# Nanobody mutations against a Spirurina globin-like protein

Target, a globin-like protein from Spirurina: MLACHALADMQDDPSTFKAYSREIIDRHLRMNIHLEPKWWNDFWQIFLEFLETKGPVDDATKKAWLELGKQFSDECLAHLKNLGQPH

Starting nanobody, numbered sequentially along the chain: QVQLQESGGGLVQAGGSLRLSCAASGGTGFIAAMGWFRQAPGKEREFVAASFVRRDSTYYADSVRGRFTISRDNAKNTVYLEMNSLKPEDTAVYYCAALVFGEDDYGPFFWDYFWGQGTQVTVSS

This is the structural model for those sequences.
Amino acid sequence: MLACHALADMQDDPSTFKAYSREIIDRHLRMNIHLEPKWWNDFWQIFLEFLETKGPVDDATKKAWLELGKQFSDECLAHLKNLGQPH
Amino acid sequence: QVQLQESGGGLVQAGGSLRLSCAASGGTGFIAAMGWFRQAPGKEREFVAASFVRRDSTYYADSVRGRFTISRDNAKNTVYLEMNSLKPEDTAVYYCAALVFGEDDYGPFFWDYFWGQGTQVTVSS
């Protein structure tokens, strides 16, 4: 779970958060995978299901993760626009 | 680490059908999605279809929509691809892929993709 904590901690460091988000997109483009916004919604919902396999997750924590997920998705969309890729 | 095993490939005439299977075993992570990619000779690997765990979300490449159906048995960690109305351009090595959460907690990402060895599908005219 260190990667999950690292992602949440990056919310307090906007430049690192942007770089991480962009690397996710770059990694997928190198694999010829073009992420669609609909896939990102499913991704974050399933991530919450994964977290619940590790223990109870209260509503405030779920909301915080979904808000972070939206910020992540927004950065990924902005990066795709900057690269001239379909979004 | 999770291991993916494909089966069901083969030779079929145009207009025919095949059903691919992919079973996941091993590993300690949470399988969030399973799907299929394919790679024809001299071409880049391309997305075919994907299904997310415990959601009604399935996704298809435009080139296969309406002809291919992805389905999943979560209890067996197995994904299926029913391929109908096959065309010679569907000829490729088909790779099963899994999106897995928590398999490697020390990496820079909380998720990663795992790939099968591939199964050959050949559609003759």

Every structure and effect on binding described here comes from computation, not experiment.

## 1. Y106F

Is the Y106F variant, mutated in the nanobody's CDR3, predicted to bind better than the starting sequence?

Result: No, it is predicted to be comparable. Y106 rests against target L2, whereas phenylalanine, which lacks the hydroxyl, finds no lasting partner. The L2 contact therefore seems to contribute little. The starting nanobody remains the parent sequence, on which the next design is built.

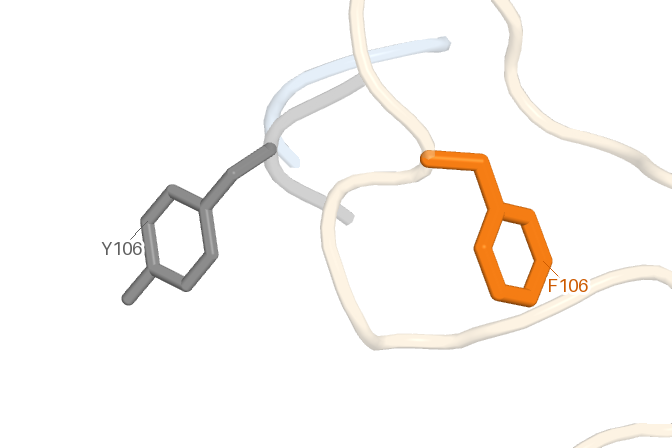
The Y106F site, with the old side chain in gray and the new in orange; target residues, blue in close-ups, are too distant to appear here. Throughout, dashed lines are the polar contacts of just the one model drawn; only those that persist from model to model count as bonds in the text.

## 2. F101L, D105E and Y113M

What's the verdict on combining F101L, D105E and Y113M in CDR3?

Result: Unfavourable, with weaker predicted binding. F101 lies against a hydrophobic patch formed by target F43, I46, F47 and F50, of which the smaller leucine reaches only F43. M113 keeps the tyrosine's contact with target M31 but loses its packing and hydrogen bond with H28. Position 105 moves from target M1 to L2, while binder Y106 leaves L2 for A6, D9 and M10.

Losing the aromatic contacts is a plausible cause, but this design cannot separate the mutations' effects. None is kept.

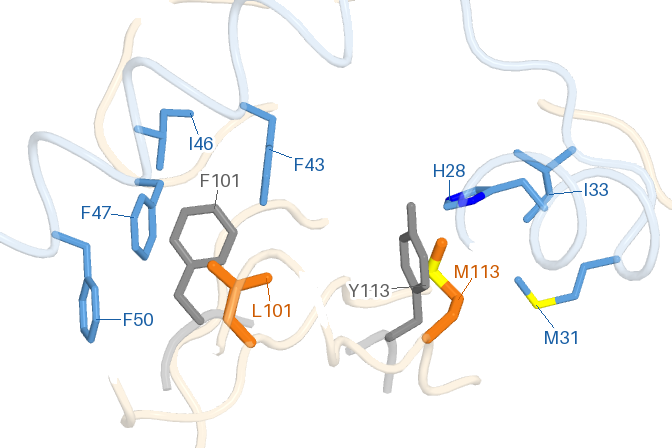
F101L and Y113M, with target H28, M31, I33, F43, I46, F47 and F50.

## 3. F30L

Does F30L, in CDR1, make a stronger or a weaker predicted binder than the parent sequence?

Result: Neither; it is modelled to bind equivalently. F30 spans target I46, F50 and T53, while leucine touches only F50. CDR3 also loses contacts with target L2, Y20 and I24. A smaller hydrophobic side chain apparently suffices here, but it offers no advantage, so F30 stays.

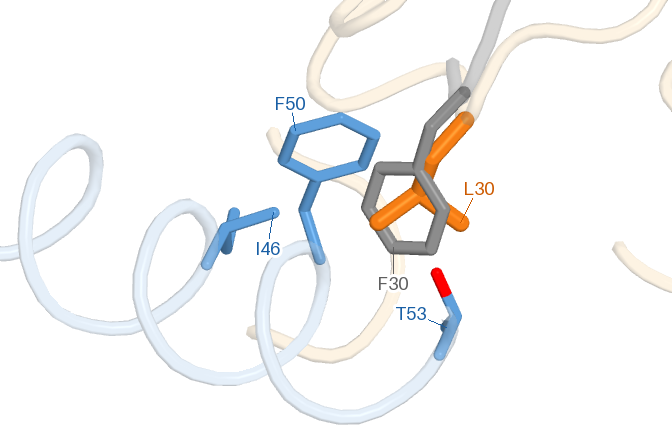
F30L beside target I46, F50 and T53.

## 4. D105E

Is D105E alone predicted to give a better binder?

Result: No, the prediction is about the same. Glutamate keeps the negative charge on a longer side chain, but the contact with target M1 disappears, as does that between binder Y106 and target L2. The mutation is not retained. Its neutrality suggests that the loss in design 2 involves the other mutations.

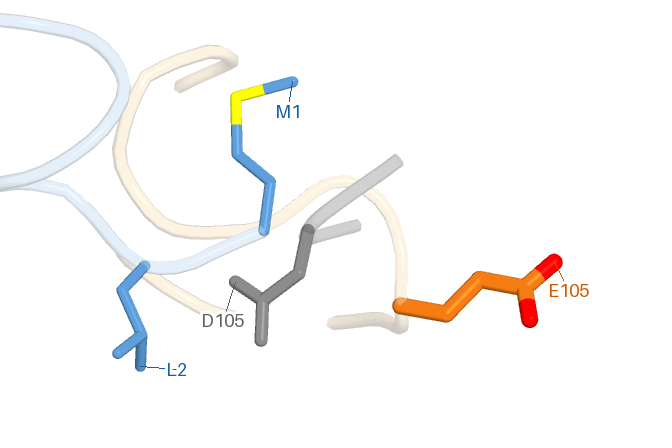
D105E near target M1 and L2.

## 5. S57N

What's the verdict on S57N, in CDR2?

Result: Neutral, with predicted binding unchanged. Serine hydrogen-bonds to target D42, and asparagine does the same. One small polar donor appears to stand in for another, and the parent sequence keeps S57.

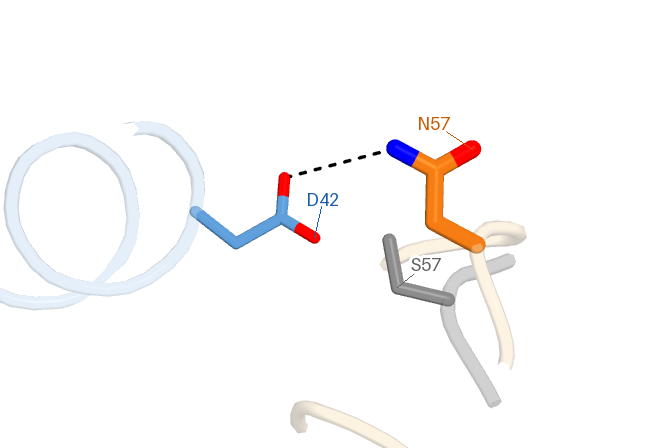
S57N next to target D42.

## 6. F110L

Which better describes the CDR3 variant F110L: a stronger predicted binder than the parent sequence, or a weaker one?

Result: Neither; the two are computed to bind alike. F110 nestles among target C4, L7, F43, W44 and F47, whereas leucine makes no persistent contact. Binder P108, however, gives up its backbone hydrogen bond to target Y20 and settles against W44 and F47, and binder Y106 reaches target K54. This rearrangement may compensate for the missing ring. The mutation is set aside.

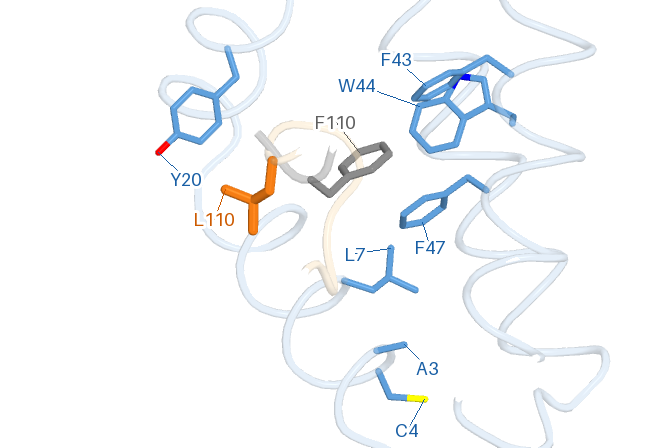
F110L with target A3, C4, L7, Y20, F43, W44 and F47.

## 7. F52Y

Is the CDR2 variant F52Y predicted to be the better binder?

Result: No, it is predicted to be comparable. F52 touches target D42. Tyrosine extends that packing to W39, F43 and I46, and hydrogen-bonds to the W39 side chain and the backbones of W39 and F43. Binder P108 meanwhile loses its bond to target Y20. The cost of removing water from the hydroxyl may offset the new bonds. F52 stays.

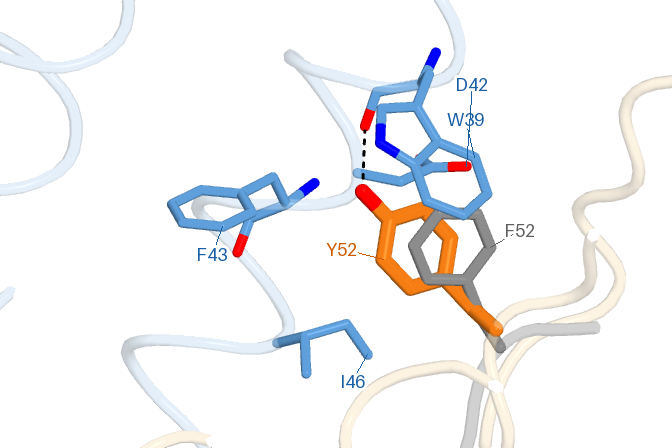
F52Y among target W39, D42, F43 and I46.

## 8. F110Y

What's the verdict on F110Y, in CDR3?

Result: Favourable: predicted binding improves. The tyrosine abandons the phenylalanine's contacts with target C4, L7, F43, W44 and F47 and forms no stable ones of its own. The nanobody shifts on the target: the backbones of binder E103 and D105 now hydrogen-bond to target K54, binder Y106 leans on that lysine, and binder P108 releases target Y20.

Leucine also vacates this hydrophobic site, without benefit, so the gain probably comes from the new arrangement of the loop. F110Y joins the parent sequence.

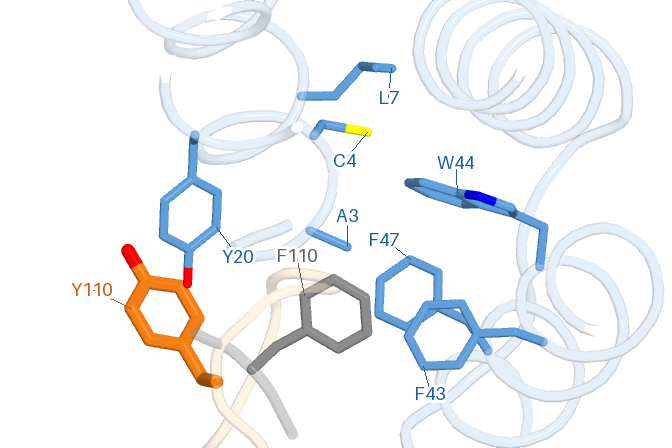
F110Y with target A3, C4, L7, Y20, F43, W44 and F47.

## 9. F52Y with Y110 in place

On the new parent sequence, does F52Y give a stronger or a weaker predicted binder?

Result: Neither; modelled binding is equivalent. F52 now already lies against target W39, D42, F43 and I46. Tyrosine keeps these contacts and adds hydrogen bonds to W39, but binder F30, R55 and Y59 each lose an interaction. In both backgrounds the hydroxyl brings extra bonds without a net gain, and it is again left out.

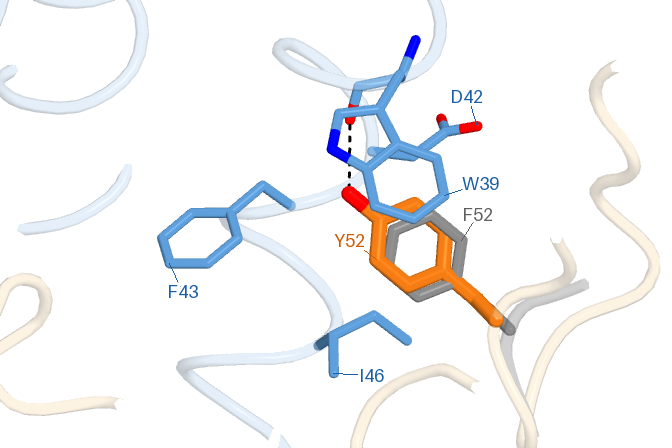
F52Y in the Y110 background, with target W39, D42, F43 and I46.

## 10. F101Q

Is F101Q, in CDR3, expected to improve binding?

Result: No, binding is expected to be similar. Of the target residues under the ring, F43, I46, F47 and F50, polar glutamine retains only F50. Binder W111 leaves target I24 and picks up F47, which may cover part of the vacated patch. F101 stays, although a ring here does not appear essential in this background.

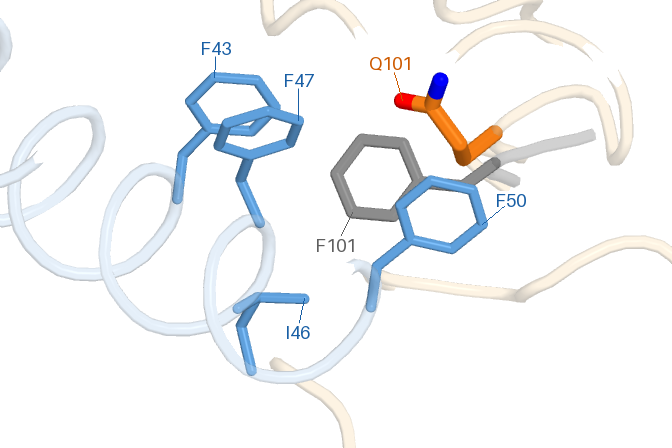
F101Q facing target F43, I46, F47 and F50.

## 11. S57V

What's the verdict on S57V, in CDR2?

Result: Neutral; computed binding holds steady. Valine cannot form the serine's hydrogen bond to target D42 and simply rests against it, while binder W111 gains a contact with target R27. Taken with S57N, this suggests that position 57 accepts various compact side chains and that its hydrogen bond is dispensable. The parent sequence is unchanged.

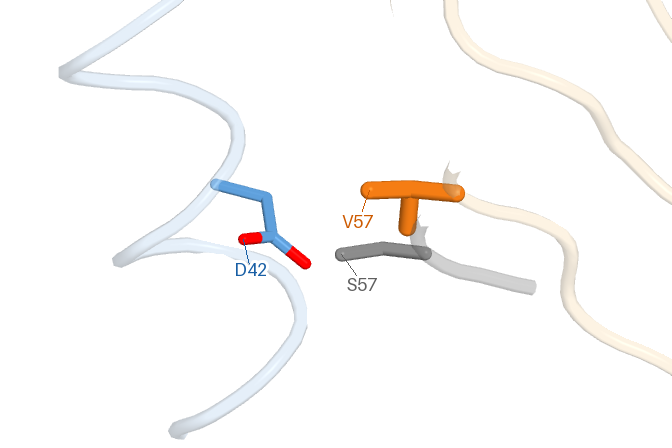
S57V next to target D42.

## 12. P108N

Which better describes the CDR3 variant P108N: stronger or weaker predicted binding than the parent sequence?

Result: A stronger binder, as modelled. The proline sits against target M10, W44, F47 and W65, whereas asparagine contacts H5, and the nanobody repositions again. Binder F30 reaches target E49, and binder Y59 hydrogen-bonds to the backbone of target W39. Binder E103 and D105 lose their backbone bonds to target K54, though E103 now lies against it.

Proline restricts the backbone, so replacing it may let CDR3 adopt a better-fitting shape; the local contacts alone do not explain the gain. P108N is carried forward with F110Y.

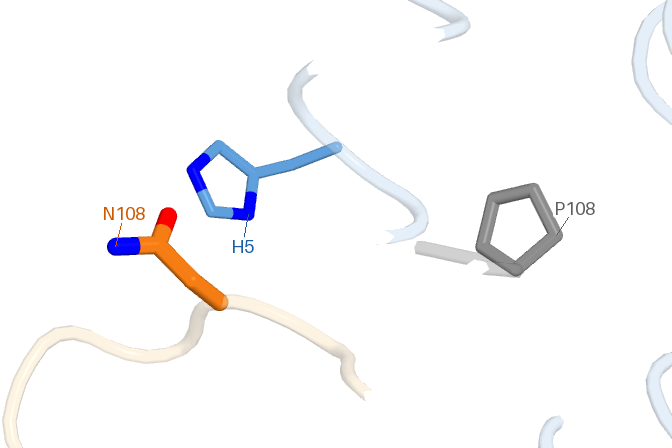
P108N beside target H5.

## 13. F109K

Is the CDR3 variant F109K predicted to be the better binder?

Result: No, it is predicted to match the parent sequence. F109 pairs its backbone with that of target C4 and lays its ring against F47, F50 and L51. Lysine preserves all of this and adds backbone bonding to target H5. Its long aliphatic stem plausibly substitutes for the ring, and backbone pairing needs no particular side chain. F109 is retained.

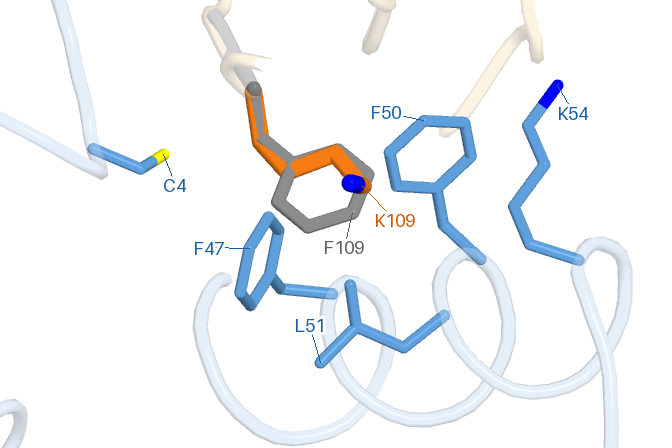
F109K with target C4, F47, F50, L51 and K54.

## 14. F101Y

What's the verdict on F101Y, in CDR3?

Result: Neutral, with no clear change in predicted binding. Tyrosine covers target F43, I46, F47 and F50 just as phenylalanine does, and adds a hydrogen bond to the F43 backbone. As at position 52, the bond may only repay the cost of burying a hydroxyl. The parent sequence stays as it is.

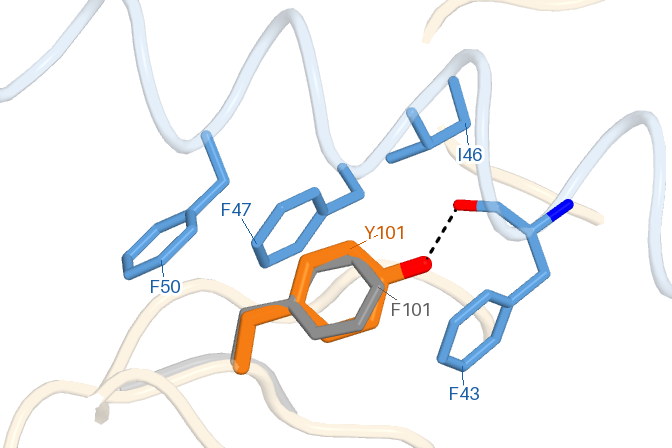
F101Y against target F43, I46, F47 and F50.

## 15. R55S

Does R55S, in CDR2, make a stronger or a weaker predicted binder?

Result: Neither; it is predicted to bind about equally. Arginine stretches along target D42, Q45 and I46 and forms a salt bridge with D42, all of which the short serine loses. Binder Y59 also drops its bond to the backbone of target W39, while binder V53 moves onto target I46. That replacement may help, and salt bridges often contribute little when water competes for the charges. R55 stays.

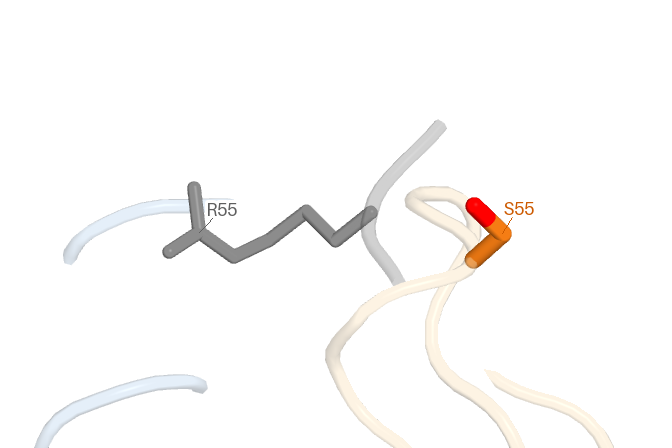
The R55S site, with no target residue near enough to be shown.

## 16. F101Y, G102D and W111A

Is a design combining F101Y, G102D and W111A in CDR3 predicted to be the better binder?

Result: Yes, it is predicted to bind better. Y101 again keeps the ring's contacts and bonds to the backbone of target F43. D102, like the glycine before it, only grazes target F50. A111 retains the tryptophan's backbone pairing with target L2 and its contact with F43, but sheds its packing against L2, C4, I24 and W40. Nearby, binder F109 gains contacts with target H5 and K54, including a backbone hydrogen bond to H5.

Removing the bulky indole may let the loop settle closer to the target's N-terminal segment. F101Y is neutral alone and the others are not tested separately, so no single mutation earns the credit. All three are kept.

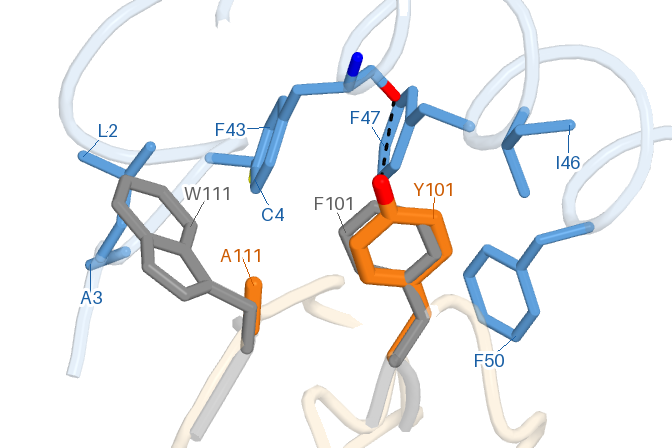
W111A and F101Y, with target L2, A3, C4, F43, I46, F47 and F50.

## What this target wants from a binder

The best design overall carries F101Y, G102D, P108N, F110Y and W111A. It is predicted to bind far better than the starting nanobody, and its interface is modelled with confidence.

Final sequence: QVQLQESGGGLVQAGGSLRLSCAASGGTGFIAAMGWFRQAPGKEREFVAASFVRRDSTYYADSVRGRFTISRDNAKNTVYLEMNSLKPEDTAVYYCAALVYDEDDYGNFYADYFWGQGTQVTVSS

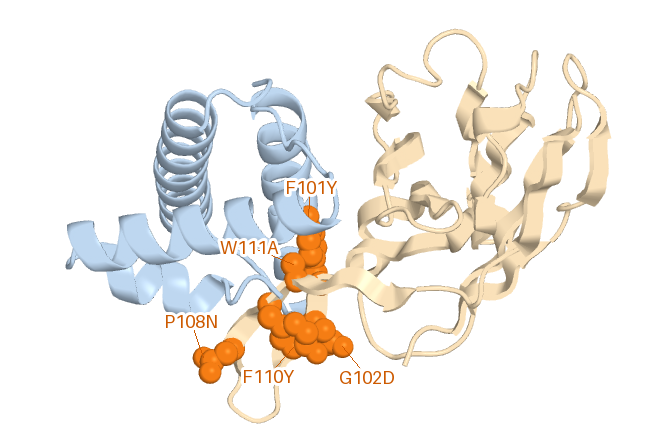
The final complex, with the target in pale blue, the nanobody in pale orange and the mutated side chains as orange spheres.

The predictions favour covering the target's hydrophobic helical face at F43, I46, F47 and F50. Binder F30, F52, L99, Y101 and F109 do this with aromatic or aliphatic side chains. Individual rings seem replaceable, since leucine at 30, glutamine at 101 and lysine at 109 are each tolerated where tried.

They also favour a CDR3 that pairs its backbone with the target's N-terminal segment, through binder F109 to target C4 and H5 and binder A111 to target L2. Every predicted gain includes a mutation in this stretch, which ends up with asparagine replacing proline at 108, tyrosine at 110 and, as part of a combination, a small residue at 111.

Polar and charged groups complete the interface. Binder R55, S57 and Y59 meet target D42, although the bonds from 55 and 57 each appear expendable. Binder R54 and E103 form salt bridges with target E49 and K54, respectively, and binder Y113 offers a ring and a hydrogen bond to target H28.

The predictions argue against removing the rings at 101 and 113 together, as the only design with weaker modelled binding does. They also give little reason to add a hydroxyl at 52 or 101 solely to gain hydrogen bonds. Against this target, the fit of the whole CDR3 loop appears to matter more than the contacts of any one side chain.